How a nanobody's side chains suit the strand face of a YbjN domain-containing protein

The surface covered by the binder is a strand face of the target, bordered by helices and by loops that include the chain's end. It mixes exposed aromatic and greasy side chains with many lysines and a few acids, so a binder here has to pair charges as well as bury hydrophobic surface. The target is a YbjN domain-containing protein from a Cyclobacteriaceae bacterium, and the binder is a nanobody, a single antibody domain that binds mainly through three loops, CDR1 to CDR3. Structures and binding effects alike are computer predictions here, not laboratory measurements, and whether any design really binds is unknown.

Target sequence: MKVVEIVKAYAESIEAKYSSYDETKAAVIVPIGQHRHQTVLAELRNINGVPYISLTSKISNKEAIKDKDIYERQKNLLFGKLVIEKDYLEIRAYLENTMSHDLIKEVFNEIAAFADIYEKKYTGKDIF
Starting nanobody: EVQLVESGGGLVQAGGSLRLSCVASGINFDLLEMAWYRQPPGNERDWVATIDPYRTDYADSVKGRFTVSRDNAKNTLYLQMNSLEPEDTATYYCWDWLIDIWGQGTLVTVSS

Backbone model:
């Protein structure tokens, strides 16, 4: 399954903008509501010689997190895990080759929704 | 080829202002999730601000003094720096989260 095809299928199902960067990376801007959006980046990764597609959305730079309880929120995630990469707190999930399109959609929805929720709760982010 | 090019650095007196620019090429700028970082002489790179299509955020040390903005028609990210202090002296970099690329940097020197 190709990264751009997964992102395109999801983006079209929710009428959202998406972009492909190369054969290994594509992203969708997920509308959350009330003028809020969350970007989900799909990447082809190699783990011990096996290719996987990861879905990632960023919450904030780790220095902007004001609430130390954010890591306890991980138990609310069915698919995603909280990770820190390149100074950012992120939610990341890996897709399995056998996942249905409906299940993949649920993973996208979780990643985007909880990234927005955690960003709002823990950063005091600017409101547009 | 994707490139980020910073400009606008220079020497400025304490209390002064500068506006930095970061021009992106070779990519769809509208979707970029960008940040400004700075590296003071002899120190590690510090996060300054994040600007995404729909949100901004700032390090505590620059809140109220620095403002990020973007002009999608010009593929340009801006950092407006006001009330500059000597500790703001650094090389300033723009960075893209989606594809993990850095600009070359632009030097800002704030004198007393």
């Amino acid at each position: 399954m190709k990264v751009v095809e997964i992102v395109k299928a999801y983006a079209e199902s929710i009428e959202a903008k998406y972009s492909s960067y190369d054969e290994t990376k594509a992203a969708v801007i997920v509308p959350i509501g009330q003028h809020r959006h969350q970007t989900v980046l799909a990447e082809l990764r190699n783990i011990n010689g096996v290719p996987y597609i990861s879905l990632t959305s960023k919450i904030s730079n780790k220095e902007a997190i004001k609430d130390k309880d954010i890591y306890e929120r991980q138990k609310n995630l069915l698919f995603g895990k909280l990770v820190i990469e390149k100074d950012y707190l992120e939610i990341r999930a890996y897709l399995e080759n056998t996942m249905s399109h409906d299940l993949i959609k649920e993973v996208f929805n979780e990643i985007a929704a909880f990234a927005d929720i955690y960003e709002k709760k823990y950063t005091g982010k600017d409101i547009f | 080829e994707v490139q980020l090019v910073e400009s606008g650095g220079g020497l400025v007196q304490a209390g002064g202002s500068l506006r930095l620019s970061c021009v992106a090429s070779g990519i769809n700028f509208d979707l970029l999730e960008m940040a400004w970082y700075r590296q003071p002489p002899g120190n590690e790179r510090d996060w300054v601000a994040t600007i995404d299509p729909y949100r901004t955020d700032y390090a505590d040390s620059v809140k109220g003094r620095f403002t990020v903005s973007r002009d999608n028609a010009k593929n340009t990210l801006y950092l407006q720096m006001n009330s500059l202090e000597p500790e703001d002296t650094a090389t300033y970099y723009c960075w893209d989260w989606l594809i993990d690329i850095w600009g070359q940097g632009t030097l800002v020197t704030v004198s007393s």

Both chains are numbered sequentially as shown, not by an antibody scheme. In the starting model, the binder's Glu33 and Asp52 form salt bridges with the target's Lys58, and Arg55 does so with Glu119. From CDR3, Trp97 lies across Leu41, Thr56, Ser57 and Lys58, Leu98 and Ile99 meet Tyr21, and Asp100 pairs with Lys86. This is the first current lead.

1. The first design carries E33W/T50W/I99D. Glu33 bonds to the target's Thr39 and Lys58, Thr50 hydrogen-bonds to Tyr88, and Ile99 rests on Tyr21. In terms of binding, E33W/T50W/I99D is predicted to be a large step backward from the current lead, which stays. The model finds no reliable placement for the new side chains. Asp99 would set a charge where a greasy residue met Tyr21, a possible part of the cost.

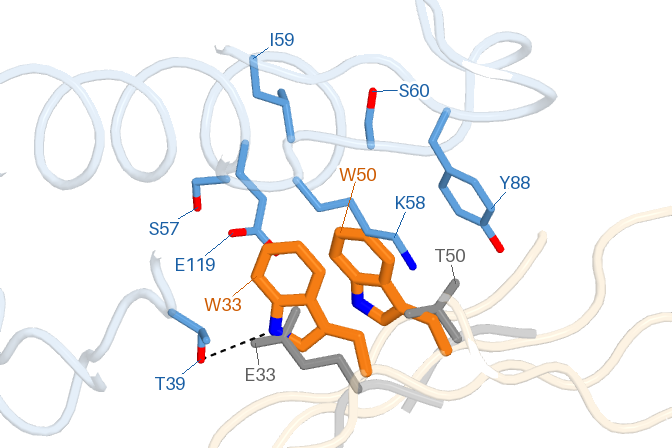
Close-up of E33W and T50W, old side chains gray, new ones orange and target residues blue, including Thr39, Lys58, Tyr88 and Glu119. Here and below, any dashes link polar atoms that lie close in one sampled model; the description keeps to bonds found in a majority of the models.

2. Next comes E33Q/L98W. Glu33 is the partner of Thr39 and Lys58, while Leu98 sits against Tyr21 and Leu41. Applied to the current lead, E33Q/L98W is predicted to disfavor binding, so the lead is unchanged. The binder shifts: Gln33 keeps Thr39 and reaches the backbone of Ile127, and Trp98 covers Thr39, Leu41, Ser57 and Lys58 but leaves Tyr21. Gln33 has no charge to offer Lys58, which may matter.

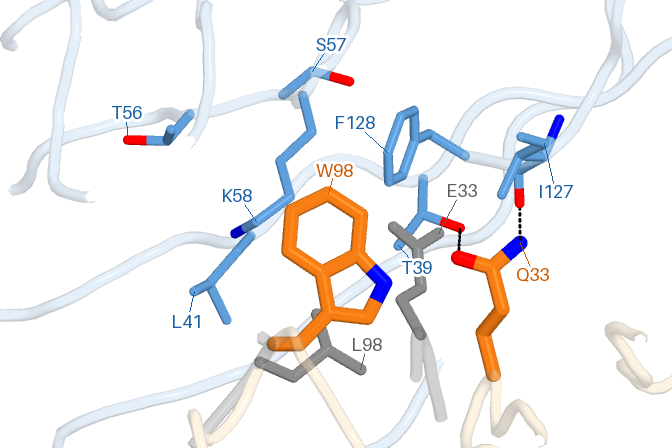
Close-up of L98W and E33Q with target residues Thr39, Leu41, Lys58, Ile127 and Phe128.

3. R55V/L98H changes CDR2 and CDR3. Arg55 forms a salt bridge with Glu119 and bonds to the backbone of Ile59; Leu98 again covers Tyr21 and Leu41. Were the binder to take on R55V/L98H, the predicted result would be a loss of binding, and neither mutation is kept. No trustworthy pose emerges to show new contacts. His98 is more polar than Leu and may suit that greasy patch less well.

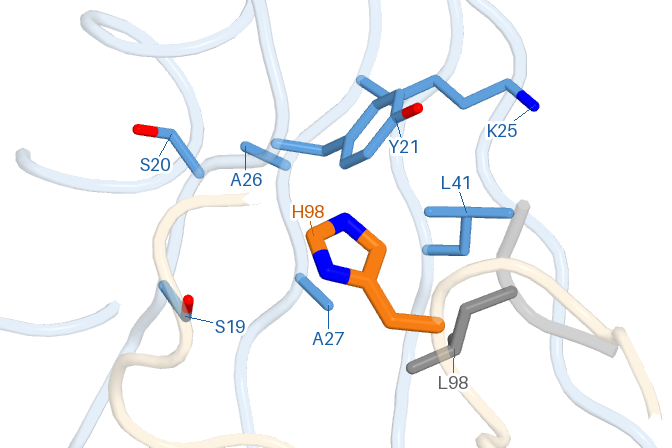
Close-up of L98H with target residues Tyr21, Lys25, Ala27 and Leu41.

4. D57E/Y58D alters two neighbors in CDR2. Asp57 makes only marginal contact with Ala64 and Thr123, and Tyr58 has no lasting partner. For D57E/Y58D against the target, the prediction is an improvement on the current lead, and both mutations are carried forward. Glu57 now hydrogen-bonds to Ser60 and to the backbone of Asn61 and lies against Ala64; Asp58 still has no steady contact. The longer acid at 57 probably reaches what Asp could not, though the two changes are not separated.

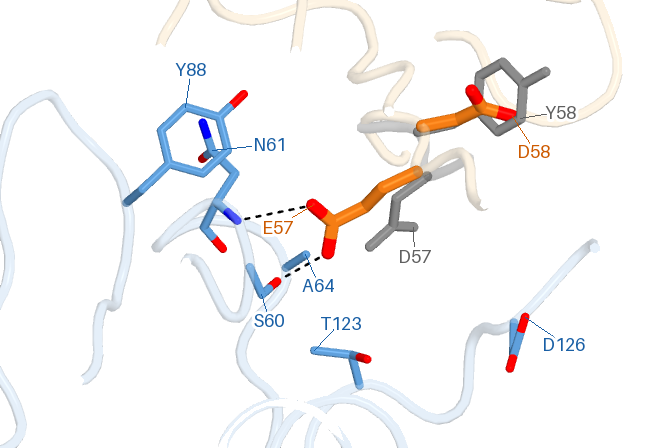
Close-up of D57E and Y58D with target residues Ser60, Asn61, Ala64 and Thr123.

5. E33D/Y54S shortens one acid and replaces an aromatic. Glu33 holds Thr39 and Lys58, and Tyr54 covers Ile29 and His37. Binding to the target is what is examined for the E33D/Y54S variant, and the predicted result is a gain over the current lead; both mutations stay. Asp33 keeps the hydrogen bond to Thr39 and the salt bridge to Lys58. Ser54 bonds to the backbone of His37, pairs backbone to backbone with Ile127, and touches Arg36 and Phe128. A small polar residue plausibly suits this spot, although contacts from Ile27 and Leu31 are lost.

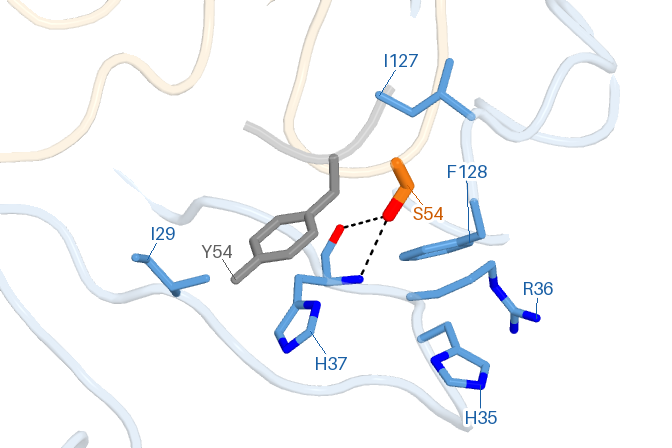
Close-up of Y54S with target residues Ile29, Arg36, His37, Ile127 and Phe128.

6. F29Y/D52H/R55S touches CDR1 and CDR2. Phe29 lies on Tyr21; Asp52 pairs with Lys58 but sits near the like-charged Glu119; Arg55 forms salt bridges with Asp116, Glu119 and Asp126. In terms of binding, F29Y/D52H/R55S is predicted to be a large improvement over the current lead, and all three mutations are adopted. Tyr29 keeps Tyr21, His52 hydrogen-bonds to Lys58 and lies against Glu119, and Ser55 bonds to Glu119 and Thr123. Removing the negative charge beside Glu119 may help; the contacts do not explain why losing Arg55's salt bridges is tolerated.

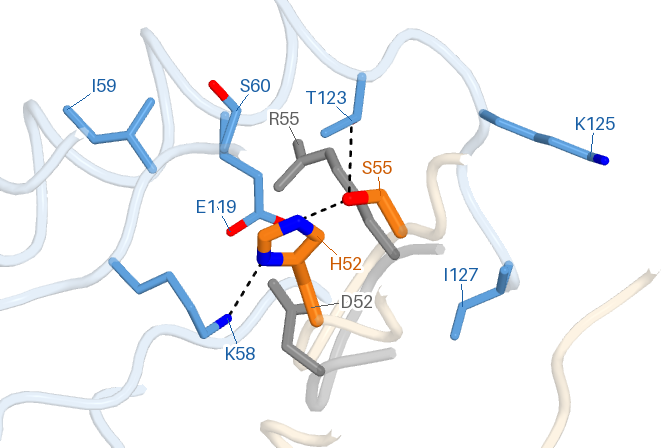
Close-up of R55S and D52H with target residues Lys58, Glu119, Thr123 and Lys125.

7. Y29R/D30G/D33V stays within CDR1. Tyr29 rests on Tyr21, Asp30 forms a salt bridge with Lys17, and Asp33 does so with Lys58. Applied to the current lead, Y29R/D30G/D33V is predicted to disfavor binding strongly, and the lead stands. The new contacts cannot be read with confidence. Two acids that faced lysines are gone, a likely contributor.

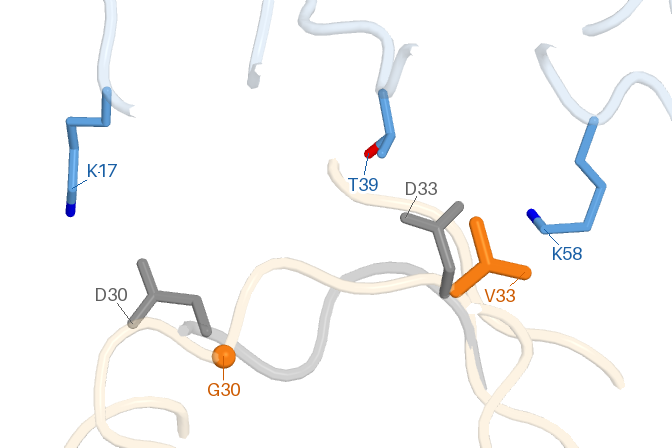
Close-up of D33V and D30G, laid onto the earlier design's pose, with target residues Lys17, Thr39 and Lys58.

8. S54L/W97E pairs a CDR2 change with one in CDR3. Ser54 bonds to the backbones of His37 and Ile127; Trp97 spans Leu41 to Lys58 and hydrogen-bonds to Glu90. Were the binder to take on S54L/W97E, the predicted result would be a large loss of binding, so neither is retained. The model settles on no dependable arrangement. Glu97 would bring a second negative charge toward Glu90, which probably hurts.

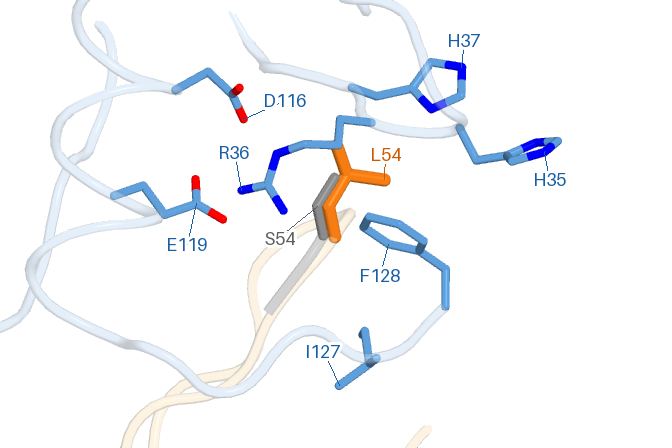
Close-up of S54L, laid onto the earlier design's pose, with target residues Arg36, His37, Ile127 and Phe128.

9. D33E/E57D restores the starting residues at both positions. Asp33 holds Thr39 and Lys58; Glu57 touches Ser60, Asn61 and Thr123 and bonds to the backbone of Asn61. For D33E/E57D against the target, the prediction is a large regression from the current lead, which remains. Glu33 keeps its partners, but Asp57 retains only a hydrogen bond to Ser60. Elsewhere, Ile51 leaves Ile127 and His52 loses its bond to Lys58. The shorter Asp57 may be part of the reason; the contacts do not fully account for the size of the drop.

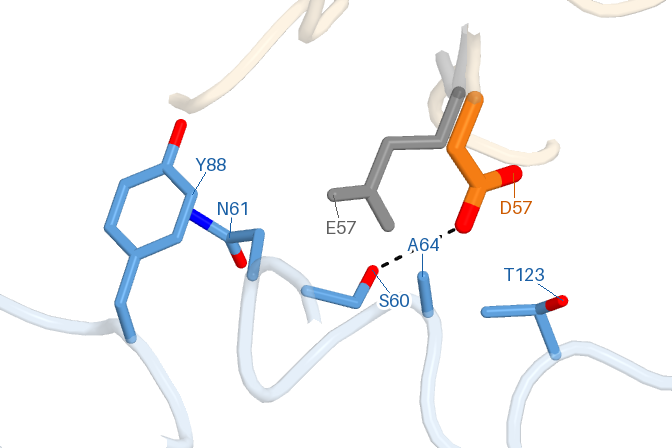
Close-up of E57D with target residues Ser60, Asn61, Ala64 and Thr123.

10. Y29K/D33N/S55R brings arginine back at 55. Tyr29 lies on Tyr21, Asp33 bridges to Lys58, and Ser55 bonds to Glu119 and Thr123. Binding to the target is what is examined for the Y29K/D33N/S55R variant, and the predicted result is a large loss relative to the current lead, which is kept. No clear placement is predicted. Asn33 lacks the charge that answers Lys58, a plausible factor.

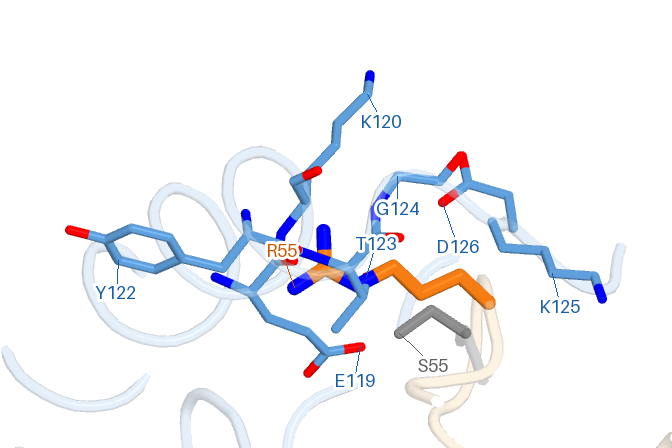
Close-up of S55R, laid onto the earlier design's pose, with target residues Glu119, Thr123, Lys125 and Asp126.

11. W97F/I99T alters CDR3 alone. Trp97 covers Leu41, Thr56, Ser57 and Lys58 and bonds to Glu90, while Ile99 lies on Tyr21. In terms of binding, W97F/I99T is predicted to be a large step backward from the current lead, and both are dropped. The binder sits differently: Phe97 moves to Ile127 and Phe128, and Thr99 still meets Tyr21. Phe is smaller than Trp and has no polar group for Glu90, which may be why it fails to hold the old site.

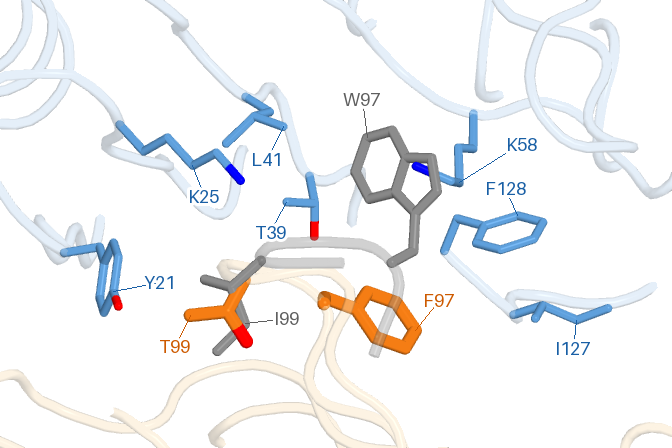
Close-up of W97F and I99T with target residues Tyr21, Leu41, Lys58, Ile127 and Phe128.

12. D33G/T50S/L98A trims three side chains. Asp33 binds Thr39 and Lys58, Thr50 hydrogen-bonds to Tyr88, and Leu98 covers Tyr21 and Leu41. Applied to the current lead, D33G/T50S/L98A is predicted to disfavor binding strongly; the lead is untouched. In a changed pose, Gly33 scarcely meets Ile29, Ser50 turns to Ile127, and Ala98 keeps Tyr21 but not Leu41. Gly33 has no side chain to pair with Lys58, a likely part of the loss.

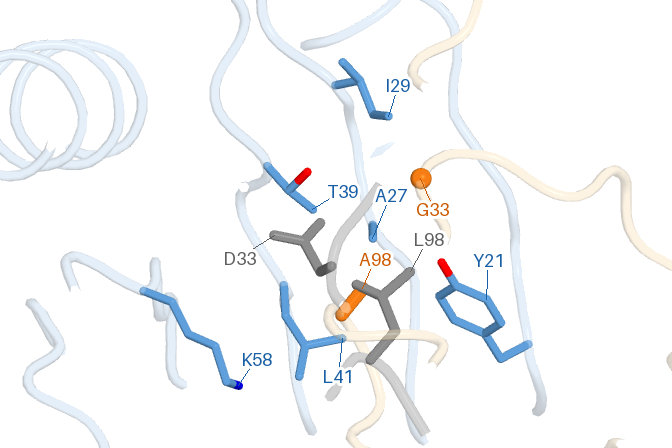
Close-up of L98A and D33G with target residues Tyr21, Ile29, Thr39, Leu41 and Lys58.

13. D30Q/S55K/W97Q makes one change in each CDR. Asp30 pairs with Lys17, Ser55 bonds to Glu119 and Thr123, and Trp97 spans Leu41 to Lys58. Were the binder to take on D30Q/S55K/W97Q, the predicted result would be a large loss of binding, and none is carried forward. The interface cannot be modelled with certainty. Gln97 lacks Trp's broad aromatic surface, which may weigh heavily.

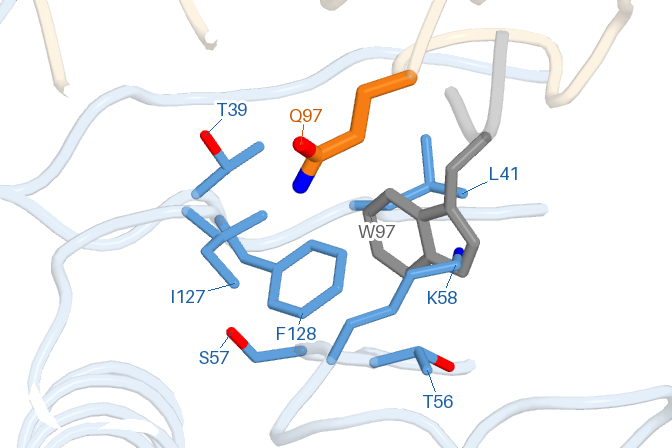
Close-up of W97Q with target residues Leu41, Thr56, Ser57 and Lys58.

14. I51V/H52Y changes adjacent CDR2 residues. Ile51 rests on Ile127; His52 hydrogen-bonds to Lys58 and lies against Glu119. For I51V/H52Y against the target, the prediction is a regression from the current lead, which holds its place. Tyr52 in fact gains contacts, with Ile59, Thr123 and the backbone of Asn61, whereas Val51 only grazes Ile127. The smaller Val51 may cost some packing, but the contacts leave the result largely unexplained.

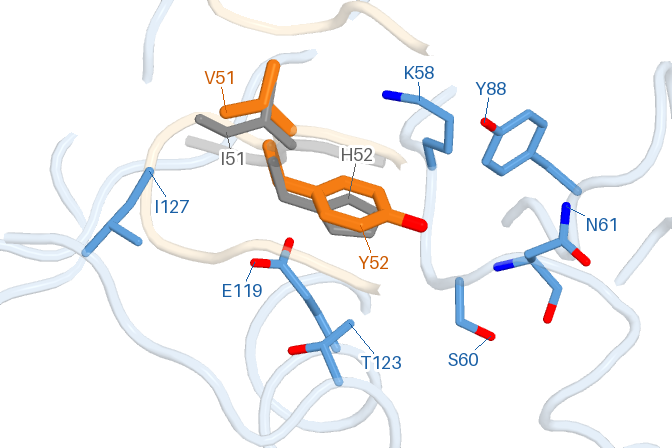
Close-up of H52Y and I51V with target residues Lys58, Asn61, Glu119, Thr123 and Ile127.

15. D33S/I99L follows. Asp33 holds Thr39 and Lys58, and Ile99 lies on Tyr21. Binding to the target is what is examined for the D33S/I99L variant, and the predicted result is a large loss relative to the current lead, which stays. The binder shifts; Ser33 only skims Ile29 and Thr39, while Leu99 still covers Tyr21. The missing charge opposite Lys58 is a likely contributor.

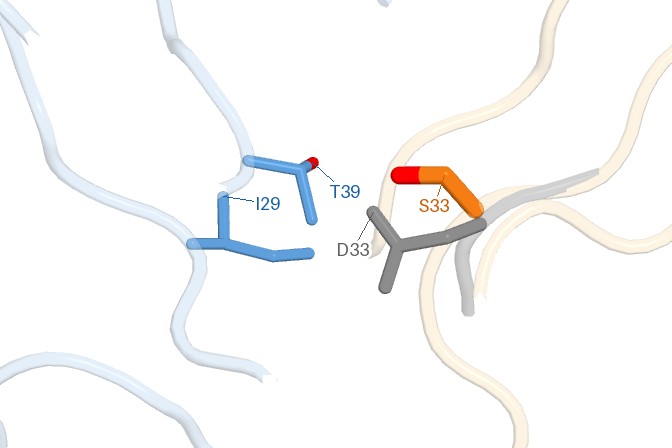
Close-up of D33S, with the old binder laid onto the new pose, and target residues Ile29 and Thr39.

16. S55I/W97L/L98I puts aliphatic residues at three sites. Ser55 bonds to Glu119 and Thr123, Trp97 covers Leu41 to Lys58 and bonds to Glu90, and Leu98 meets Tyr21 and Leu41. In terms of binding, S55I/W97L/L98I is predicted to be a large step backward from the current lead, and none is kept. The modelled contacts are too uncertain to interpret. Ile55 and Leu97 cannot make the side-chain hydrogen bonds they replace, which may contribute.

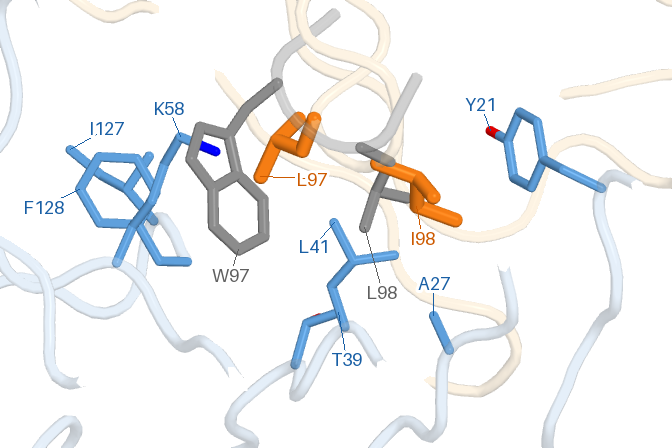
Close-up of W97L and L98I with target residues Tyr21, Leu41, Lys58, Ile127 and Phe128.

The best design overall is the one reached with F29Y/D52H/R55S, which also carries D57E/Y58D and E33D/Y54S. It is predicted to bind far better than the start.

Final nanobody: EVQLVESGGGLVQAGGSLRLSCVASGINYDLLDMAWYRQPPGNERDWVATIHPSSTEDADSVKGRFTVSRDNAKNTLYLQMNSLEPEDTATYYCWDWLIDIWGQGTLVTVSS

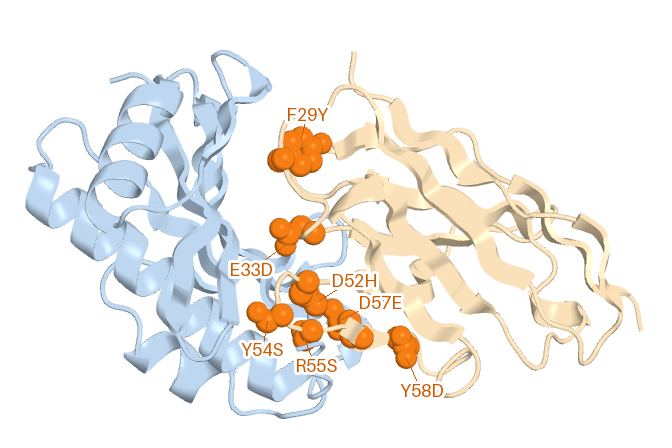
The whole final complex, target pale blue and binder pale orange, with side chains that differ from the start as orange spheres.

What this target wants from a binder, as far as the predictions go, is an acid at 33 facing Lys58 and Thr39. Asp is favored over Glu, and uncharged replacements all accompany losses. Position 97 favors Trp, broad and able to bond to Glu90; Phe, Leu, Gln and Glu all appear in weaker designs. Leu98 and Ile99 suit the greasy patch around Tyr21 and Leu41, and no substitute tried there helps.

In CDR2, the predictions favor small, polar Ser at 54 and 55, near His37, Ile127, Glu119 and Thr123, and Glu at 57, near Ser60 and Asn61. His52 beside Lys58 and Glu119 belongs to the best design, as do Tyr29 on Tyr21 and Asp30 opposite Lys17. Best avoided are lost acids opposite lysines, a new acid near Glu90, and bulky or long side chains at 54 and 55. Every design changes more than one residue, so these preferences belong to combinations, and the share of each mutation remains uncertain.